Biochemist: Which surface of the target, a DUF960 domain-containing protein, does this nanobody cover? Here are the sequences, each numbered sequentially along its chain, with no antibody scheme.

Target: MINTDMYITKGIQEHFSVPVQQVLWNIVMQREREAKKQGIKPDYLSVFHIRDTENKDEACIKLLQEEPPYSYKYRIKTKETFKKRKVYVIREDRNDIGSSYFVMLLPEEY

Starting nanobody: QVQLQESGGGLVQAGGSLRLSCAASGSISSSDTMGWYRQAPGKQREFVAISFGGLSVYAGSVKGRFTISRDNAKNTVYLQMNSLEPEDTAVYYCNVFQNGVDYWGQGTQVTVSA

Predicted complex (target, then binder):
């Protein structure tokens, strides 16, 4: 269900590796699942901040949502470097068909 | 149908280490998500670590002190917990997410004393 309705833009395809994309998707879906169990509907906009940490082969990913407020930090093991990168994921609810799809995109593509 | 068996919990002093294990029965692919969550008394269950497709993701709160690893041949996931702090005290649950379904173990208690 969730995995079949996920799209990326050309900007994401060109600038982020498949492993990083998979991590971000897993985080979004985890947030969606846990929020549903709590009776919460997450913000349609997820903002990811990705940056290197002080540790070699490690990056920090921060997920932010505004309504309702939500913030969580993750660490991943990766040999990639990310000085500072921002990624958006938008949920589009389709009331006409009773389903949702997600788009991962760069902030400048929003 | 997936069944999960955790082990390795216990009582340890701050600064100590523990290794949790979770063996899964049933058919599990390396691309399926296996991981660990924890729940302290009076708090909501929170994410600790997951492994899928050769990737590992950690909660920022564990600050590199925990390492998830996986033995796909044994359908077993491990959590090596080092430099334990009293704040790590919780019931730790093994989780498998496969084909849209969450499977949970019964949990193993980890208690970190000052």
């Amino acid at each position: 269900m969730i995995n079949t309705d996920m799209y990326i833009t050309k900007g994401i395809q060109e600038h982020f590796s498949v492993p990083v994309q998979q991590v971000l998707w897993n985080i979004v879906m985890q947030r969606e699942r846990e929020a549903k169990k709590q009776g919460i509907k997450p913000d349609y906009l997820s903002v990811f901040h990705i940056r290197d940490t002080e540790n070699k082969d490690e990056a920090c990913i921060k997920l932010l949502q505004e309504e309702p407020p939500y913030s969580y930090k993750y660490r991943i093991k990766t040999k990639e470097t990310f000085k500072k990168r921002k990624v958006y994921v938008i949920r589009e609810d389709r009331n006409d068909i009773g389903s949702s799809y997600f788009v991962m995109l760069l902030p400048e593509e929003y | 149908q997936v069944q999960l068996q955790e082990s390795g919990g216990g009582l340890v002093q701050a600064g100590g280490s523990l290794r949790l294990s979770c063996a899964a029965s049933g058919s599990i692919s390396s691309s399926d998500t296996m991981g660990w969550y924890r729940q302290a008394p009076g708090k909501q269950r929170e994410f600790v670590a997951i492994s899928f497709g050769g990737l590992s993701v950690y909660a920022g709160s564990v600050k590199g002190r925990f390492t998830i690893s996986r033995d796909n041949a044994k359908n077993t996931v491990y959590l090596q917990m080092n430099s334990l702090e009293p704040e790590d005290t919780a019931v730790y649950y093994c989780n498998v997410f496969q084909n849209g379904v969450d499977y949970w173990g019964q949990g193993t208690q980890v208690t970190v004393s000052a």

Structural biologist: It covers a helix and the neighboring strand. The nanobody's CDR2 lies over target P19, Q22, V23 and N26 on the helix and, with framework G60, makes backbone hydrogen bonds to the strand running from Y72 to K77. In CDR3, D102 forms salt bridges with target R33 and K37. All structures and binding effects here are computed, and none is measured.

Biochemist: What happens with T33→N, F52→Y and Y58→A in the nanobody?

Structural biologist: Predicted binding is much weaker, and the variant has no reliable placement. F52 lay against target Q22 and N26, Y58 against R75 and K77, and T33 grazed N26. An added hydroxyl at 52 or the missing ring at 58 could each matter. The starting design remains the parent sequence, our best so far.

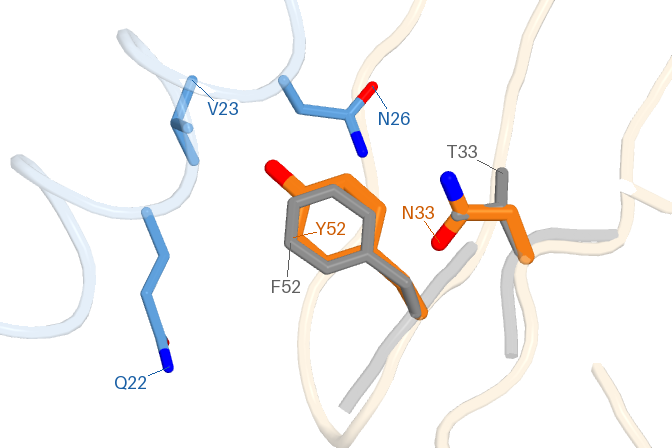
F52→Y and T33→N laid onto the parent's pose near Q22, V23 and N26, with old side chains gray, new ones orange and target residues blue. These views use one predicted model apiece and draw its polar contacts as dashes; the text follows the consensus of the predictions, so the two can differ.

Biochemist: And F52→V alone?

Structural biologist: That is a predicted gain. Valine keeps target Q22 but gives up N26, which nanobody I50 now contacts. L55 trades target Q22 for V20, Y37 settles against Q30, and D102 loses its salt bridge to K37. The smaller side chain may let its neighbors sit closer to the helix. This becomes the parent sequence.

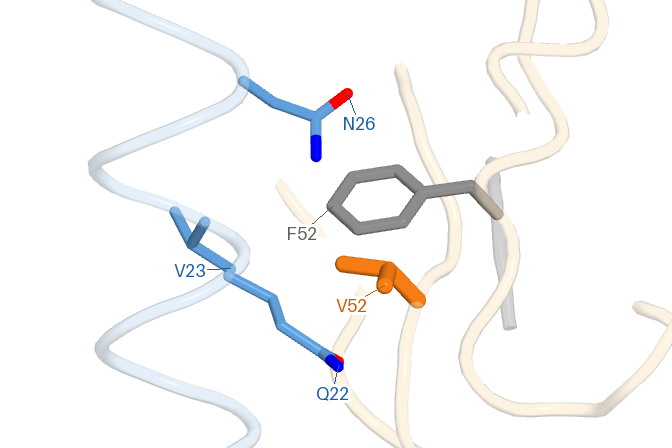
F52→V beside target Q22, V23 and N26.

Biochemist: What about adding L55→I, F97→L and G100→S?

Structural biologist: Predicted binding is stronger, so all three carry forward. I55 keeps leucine's contacts with target P19, V20, I76 and T78 and adds V23, suggesting a good fit in this largely hydrophobic patch. L97 loses target M29 and only brushes N26, S100 grazes I2 instead of T4, and D102 lies less closely against R33. No single mutation can take the credit.

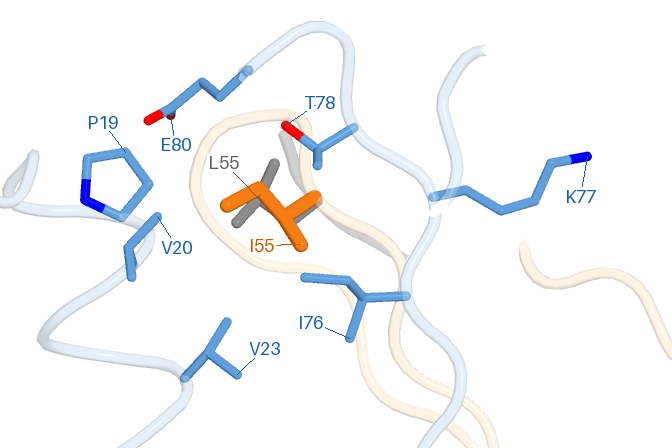
L55→I among target P19, V20, V23, I76 and T78.

Biochemist: How does V52→E fare?

Structural biologist: It is predicted to destabilize the complex severely, leaving no dependable binding mode. Valine rested against target Q22, close to the hydrophobic V23. Glutamate probably pays to bury a charge there without a compensating partner.

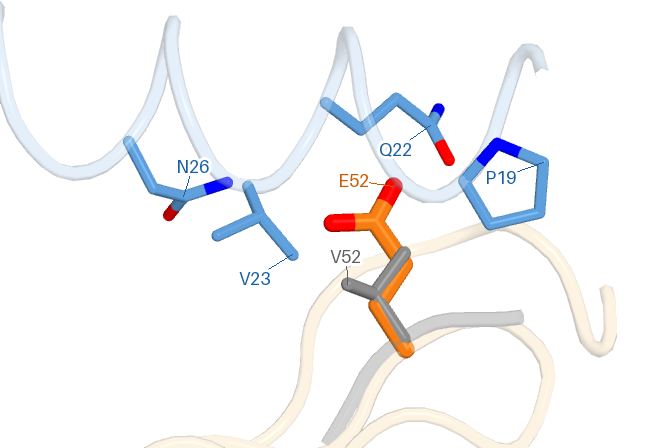
V52→E laid onto the parent's pose near target P19, Q22, V23 and N26.

Biochemist: Suppose we combine V52→I, I55→L and S56→I.

Structural biologist: The result is a large predicted loss, with the nanobody's position uncertain. S56 made a backbone hydrogen bond to target K77, and a bulky, branched replacement might disturb that pairing. Isoleucine could also fit differently against Q22. Leucine at 55 was accommodated earlier, making it a less likely culprit.

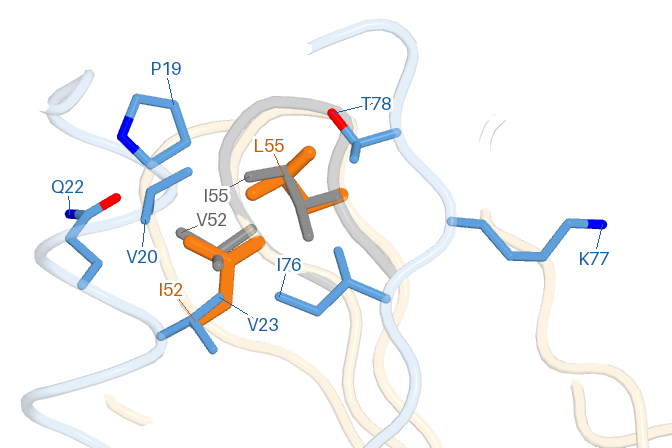
I55→L and V52→I near target P19, V20, Q22, V23 and I76.

Biochemist: What do S31→T, G53→R and G54→S do?

Structural biologist: They make predicted binding far weaker. T31 in CDR1 keeps the backbone hydrogen bond to target Q22. Where glycine only grazed P19, R53 leans on it and hydrogen bonds to Q22, while S54 lightly touches P19 and K77. These contacts don't explain the loss, though replacing adjacent glycines may strain the CDR2 turn.

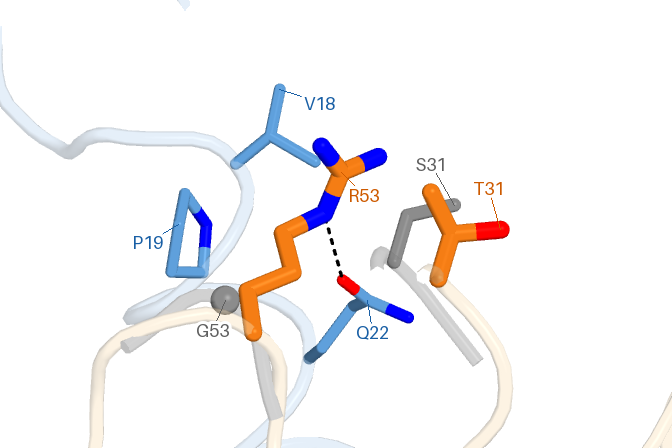
G53→R and S31→T near target V18, P19 and Q22.

Biochemist: And D102→A?

Structural biologist: A large predicted loss follows, and no convincing arrangement remains. Alanine cannot form the aspartate's salt bridge with target R33. Since nothing else changes, that charge pair looks like an anchor for CDR3.

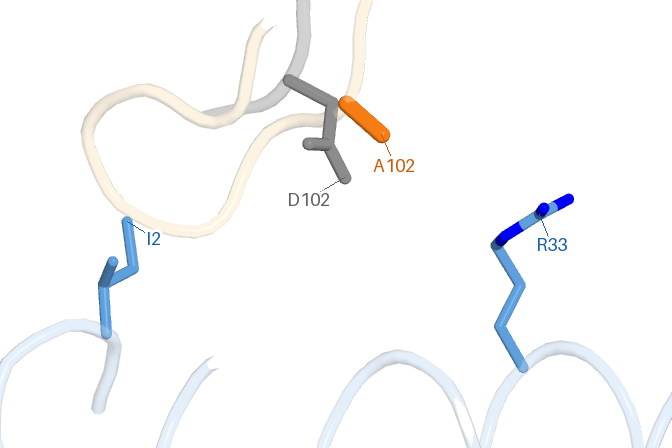
D102→A near target I2 and R33.

Biochemist: What is the effect of V57→I?

Structural biologist: Predicted binding is much weaker. Isoleucine meets the same target residues as valine, V23, Y74 and I76, and framework Q44 even gains contact with target Q38. The contacts offer no explanation, but the space between helix and strand may be too tight for another carbon.

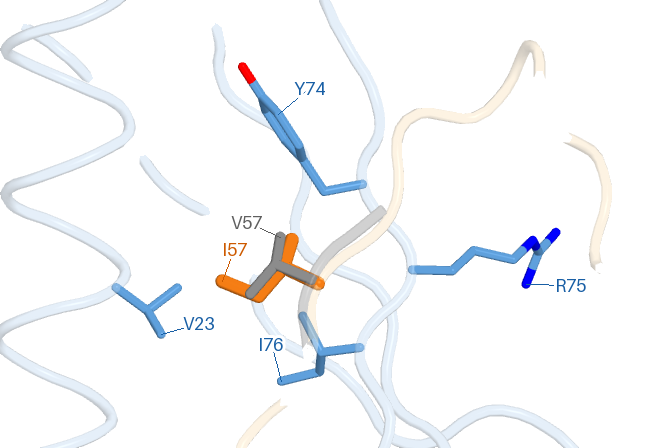
V57→I beside target V23, Y74, R75 and I76.

Biochemist: How about S31→H, V57→Y and S100→T?

Structural biologist: Together they are predicted to destabilize the complex greatly, and its geometry is unresolved. S31 bonded through the backbone to target Q22, and S100 only skimmed I2. I suspect the tyrosine most, since a ring would crowd V23, Y74 and I76 where even isoleucine fared badly.

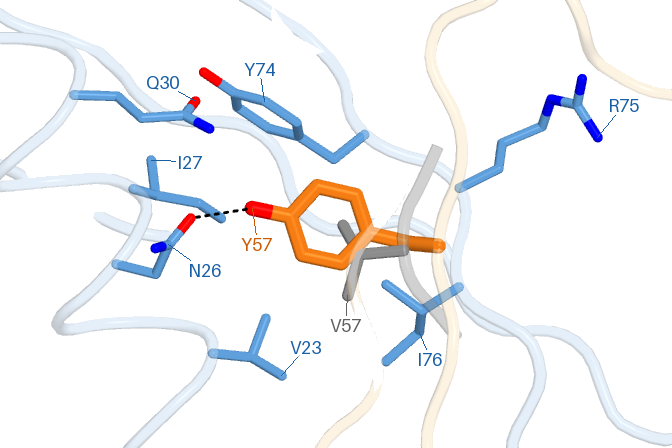
V57→Y near target V23, N26, I27, Q30, Y74 and I76.

Biochemist: What comes of G53→S, Y58→L and S100→G?

Structural biologist: Another large predicted loss. L58 keeps the backbone bond to target R75 but loses tyrosine's contact with K77, which S56 picks up. S53 gains closer contact with P19 and a hydrogen bond to Q22, while G100 has no lasting partner. The ring at 58 may be a useful platform for the lysine, though this variant doesn't isolate it.

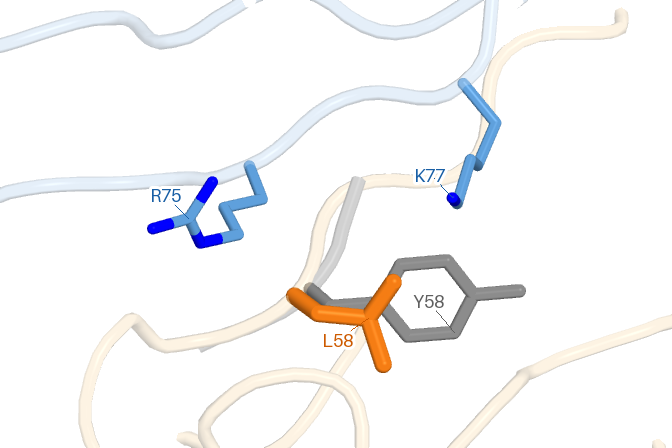
Y58→L beside target R75 and K77.

Biochemist: And S31→T, G53→N and I55→L?

Structural biologist: Predicted binding is essentially unchanged, so the parent sequence stays. T31 retains the bond to target Q22, and L55 covers the same patch as isoleucine. N53 rests on P19 and hydrogen bonds to Q22, and Y58 adds contact with R75. So glycine is not indispensable at 53, and isoleucine's advantage at 55 is unproven.

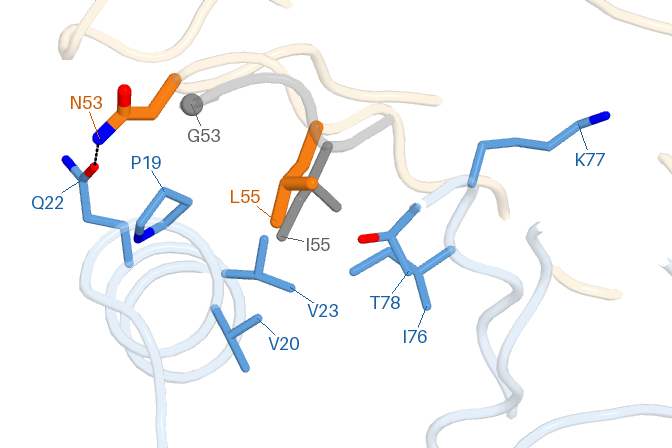
I55→L and G53→N near target P19, V20, Q22, V23 and I76.

Biochemist: What if I55→L comes with T33→K and D102→G?

Structural biologist: Then predicted binding is far weaker, with no trustworthy placement. Glycine removes the salt bridge to target R33, as alanine did, which could be enough. Lysine also replaces the compact threonine that touched and hydrogen bonded to target N26.

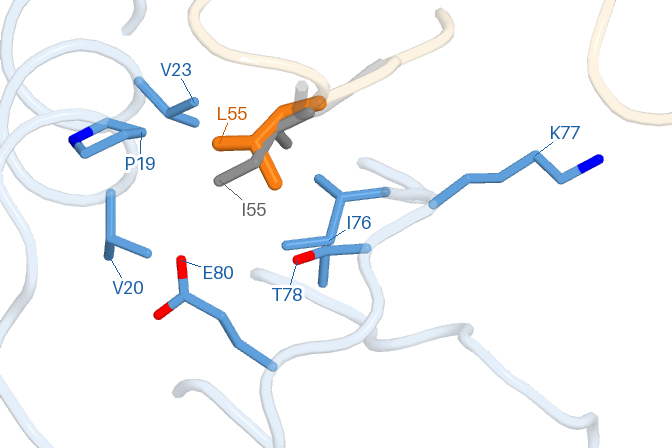
I55→L laid onto the parent's pose near target P19, V20, V23, I76 and T78.

Biochemist: Where do I50→S, S56→R and V57→L lead?

Structural biologist: To a steep predicted loss and no well-defined complex. Serine offers less surface to target N26 than I50 did, arginine brings positive charge near target K77, and leucine enlarges the side chain against V23, Y74 and I76. Any of these could contribute.

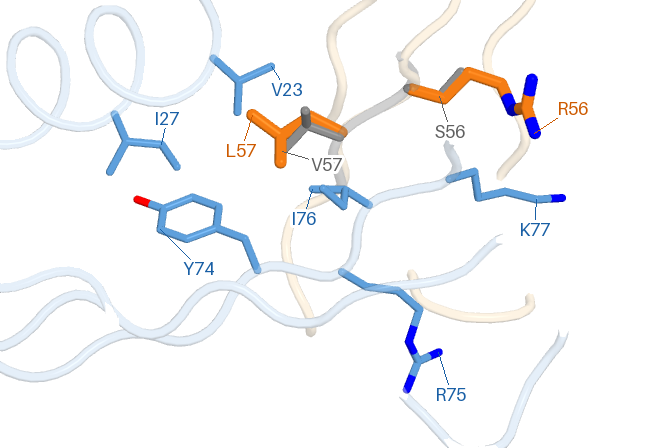
V57→L and S56→R laid onto the parent's pose near target V23, Y74, I76 and K77.

Biochemist: What about I55→T, S56→D and L97→Y?

Structural biologist: That set is predicted to destabilize the complex badly, and the nanobody finds no settled position. Threonine is smaller and more polar than the isoleucine covering target P19, V20 and V23. Aspartate might suit nearby K77, but evidently doesn't rescue the variant. L97 scarcely met N26, so the tyrosine's role is unclear.

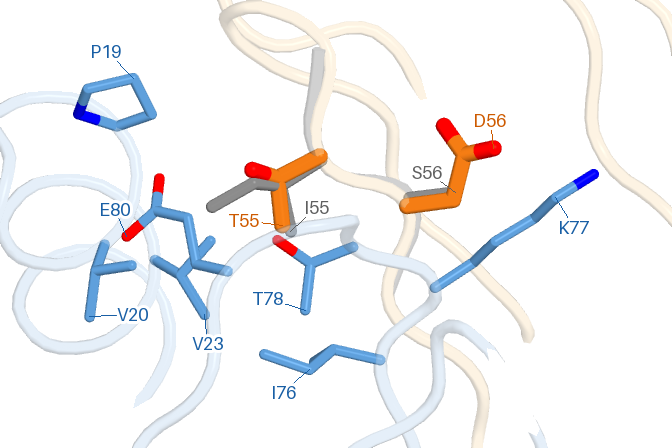
I55→T and S56→D near target P19, V20, V23, I76 and K77.

Biochemist: How does G54→P do?

Structural biologist: Predicted binding is weaker, though less drastically. Proline exchanges glycine's glancing contact with target K77 for a firmer one with P19, and Y58 gains R75. Restricting the turn's backbone may cost more than those contacts return.

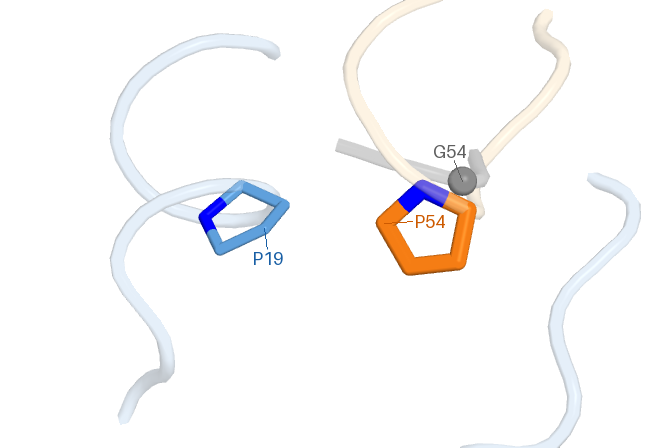
G54→P beside target P19.

Biochemist: And I55→N?

Structural biologist: It brings a large predicted loss, with no credible binding mode. Asparagine is close to isoleucine in size, but puts a polar amide against target P19, V20, V23 and I76. With leucine tolerated and the threonine variant faring poorly, this position appears to need a hydrophobic side chain.

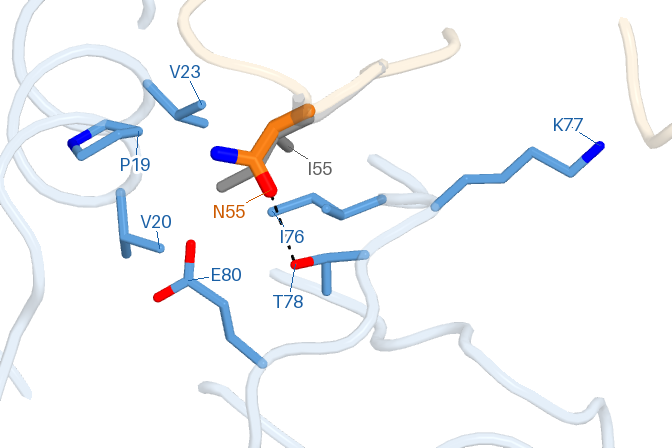
I55→N among target P19, V20, V23, I76 and T78.

Biochemist: What happens with G53→D, I55→L and S100→G?

Structural biologist: Predicted binding is much weaker. D53 meets target P19 without the Q22 hydrogen bond that asparagine made. L55 misses V23, T33 loses its close fit against N26, G100 just brushes M1, and Q44 gains Q38. A poorly solvated charge at 53 is one possibility, but serine and arginine variants bonded to Q22 and also lost ground.

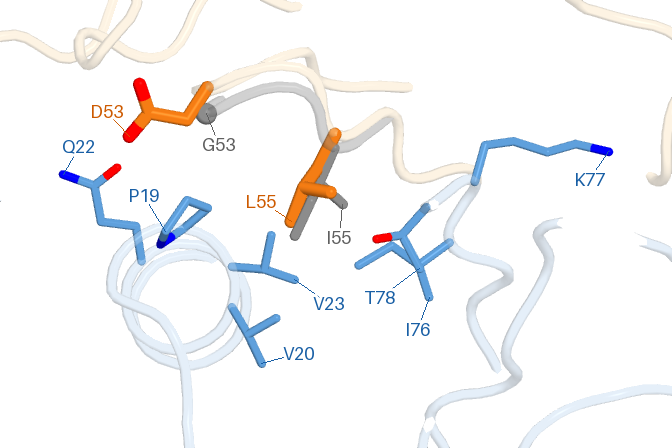
I55→L and G53→D near target P19, V20, Q22, V23 and I76.

Biochemist: And S100→W?

Structural biologist: It is predicted to stabilize the complex. Serine only skimmed target I2, whereas tryptophan lies against M6, W25 and M29. Its broad ring probably buries hydrophobic surface that the small residues couldn't reach. Y58 also gains contact with R75. This becomes the parent sequence.

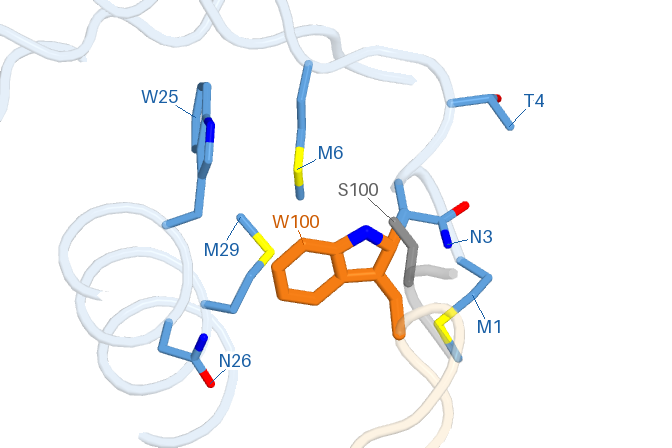
S100→W beside target M6, W25 and M29.

Biochemist: Which design comes out best overall?

Structural biologist: That one, carrying F52→V, L55→I, F97→L and G100→W relative to the start. Its predicted binding is far stronger, and its interface is modelled with confidence.

Final nanobody: QVQLQESGGGLVQAGGSLRLSCAASGSISSSDTMGWYRQAPGKQREFVAISVGGISVYAGSVKGRFTISRDNAKNTVYLQMNSLEPEDTAVYYCNVLQNWVDYWGQGTQVTVSA

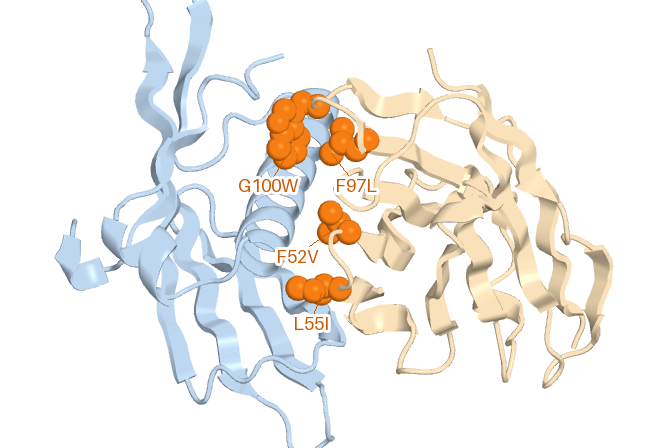
The whole final complex, with the target pale blue, the nanobody pale orange and side chains that differ from the start as orange spheres.

Biochemist: So what does this target want from a binder?

Structural biologist: The predictions favor hydrophobic side chains sized to each site: valine at binder position 52 against target Q22, isoleucine or leucine at 55 over P19, V20, V23 and I76, valine at 57 against V23, Y74 and I76, and tryptophan at 100 over M6, W25 and M29. They also favor aspartate at 102 for target R33.

The best design pairs the backbone of binder S56, Y58 and G60 with target K77, R75 and K73, and holds target N26 with T33 and I50, though those side chains were never varied alone. The predictions argue against a negative charge at 52, proline at 54, a polar residue at 55, extra bulk at 57 and removing the acid at 102. Added contacts alone are a poor guide, since several variants gain them while predicted binding weakens.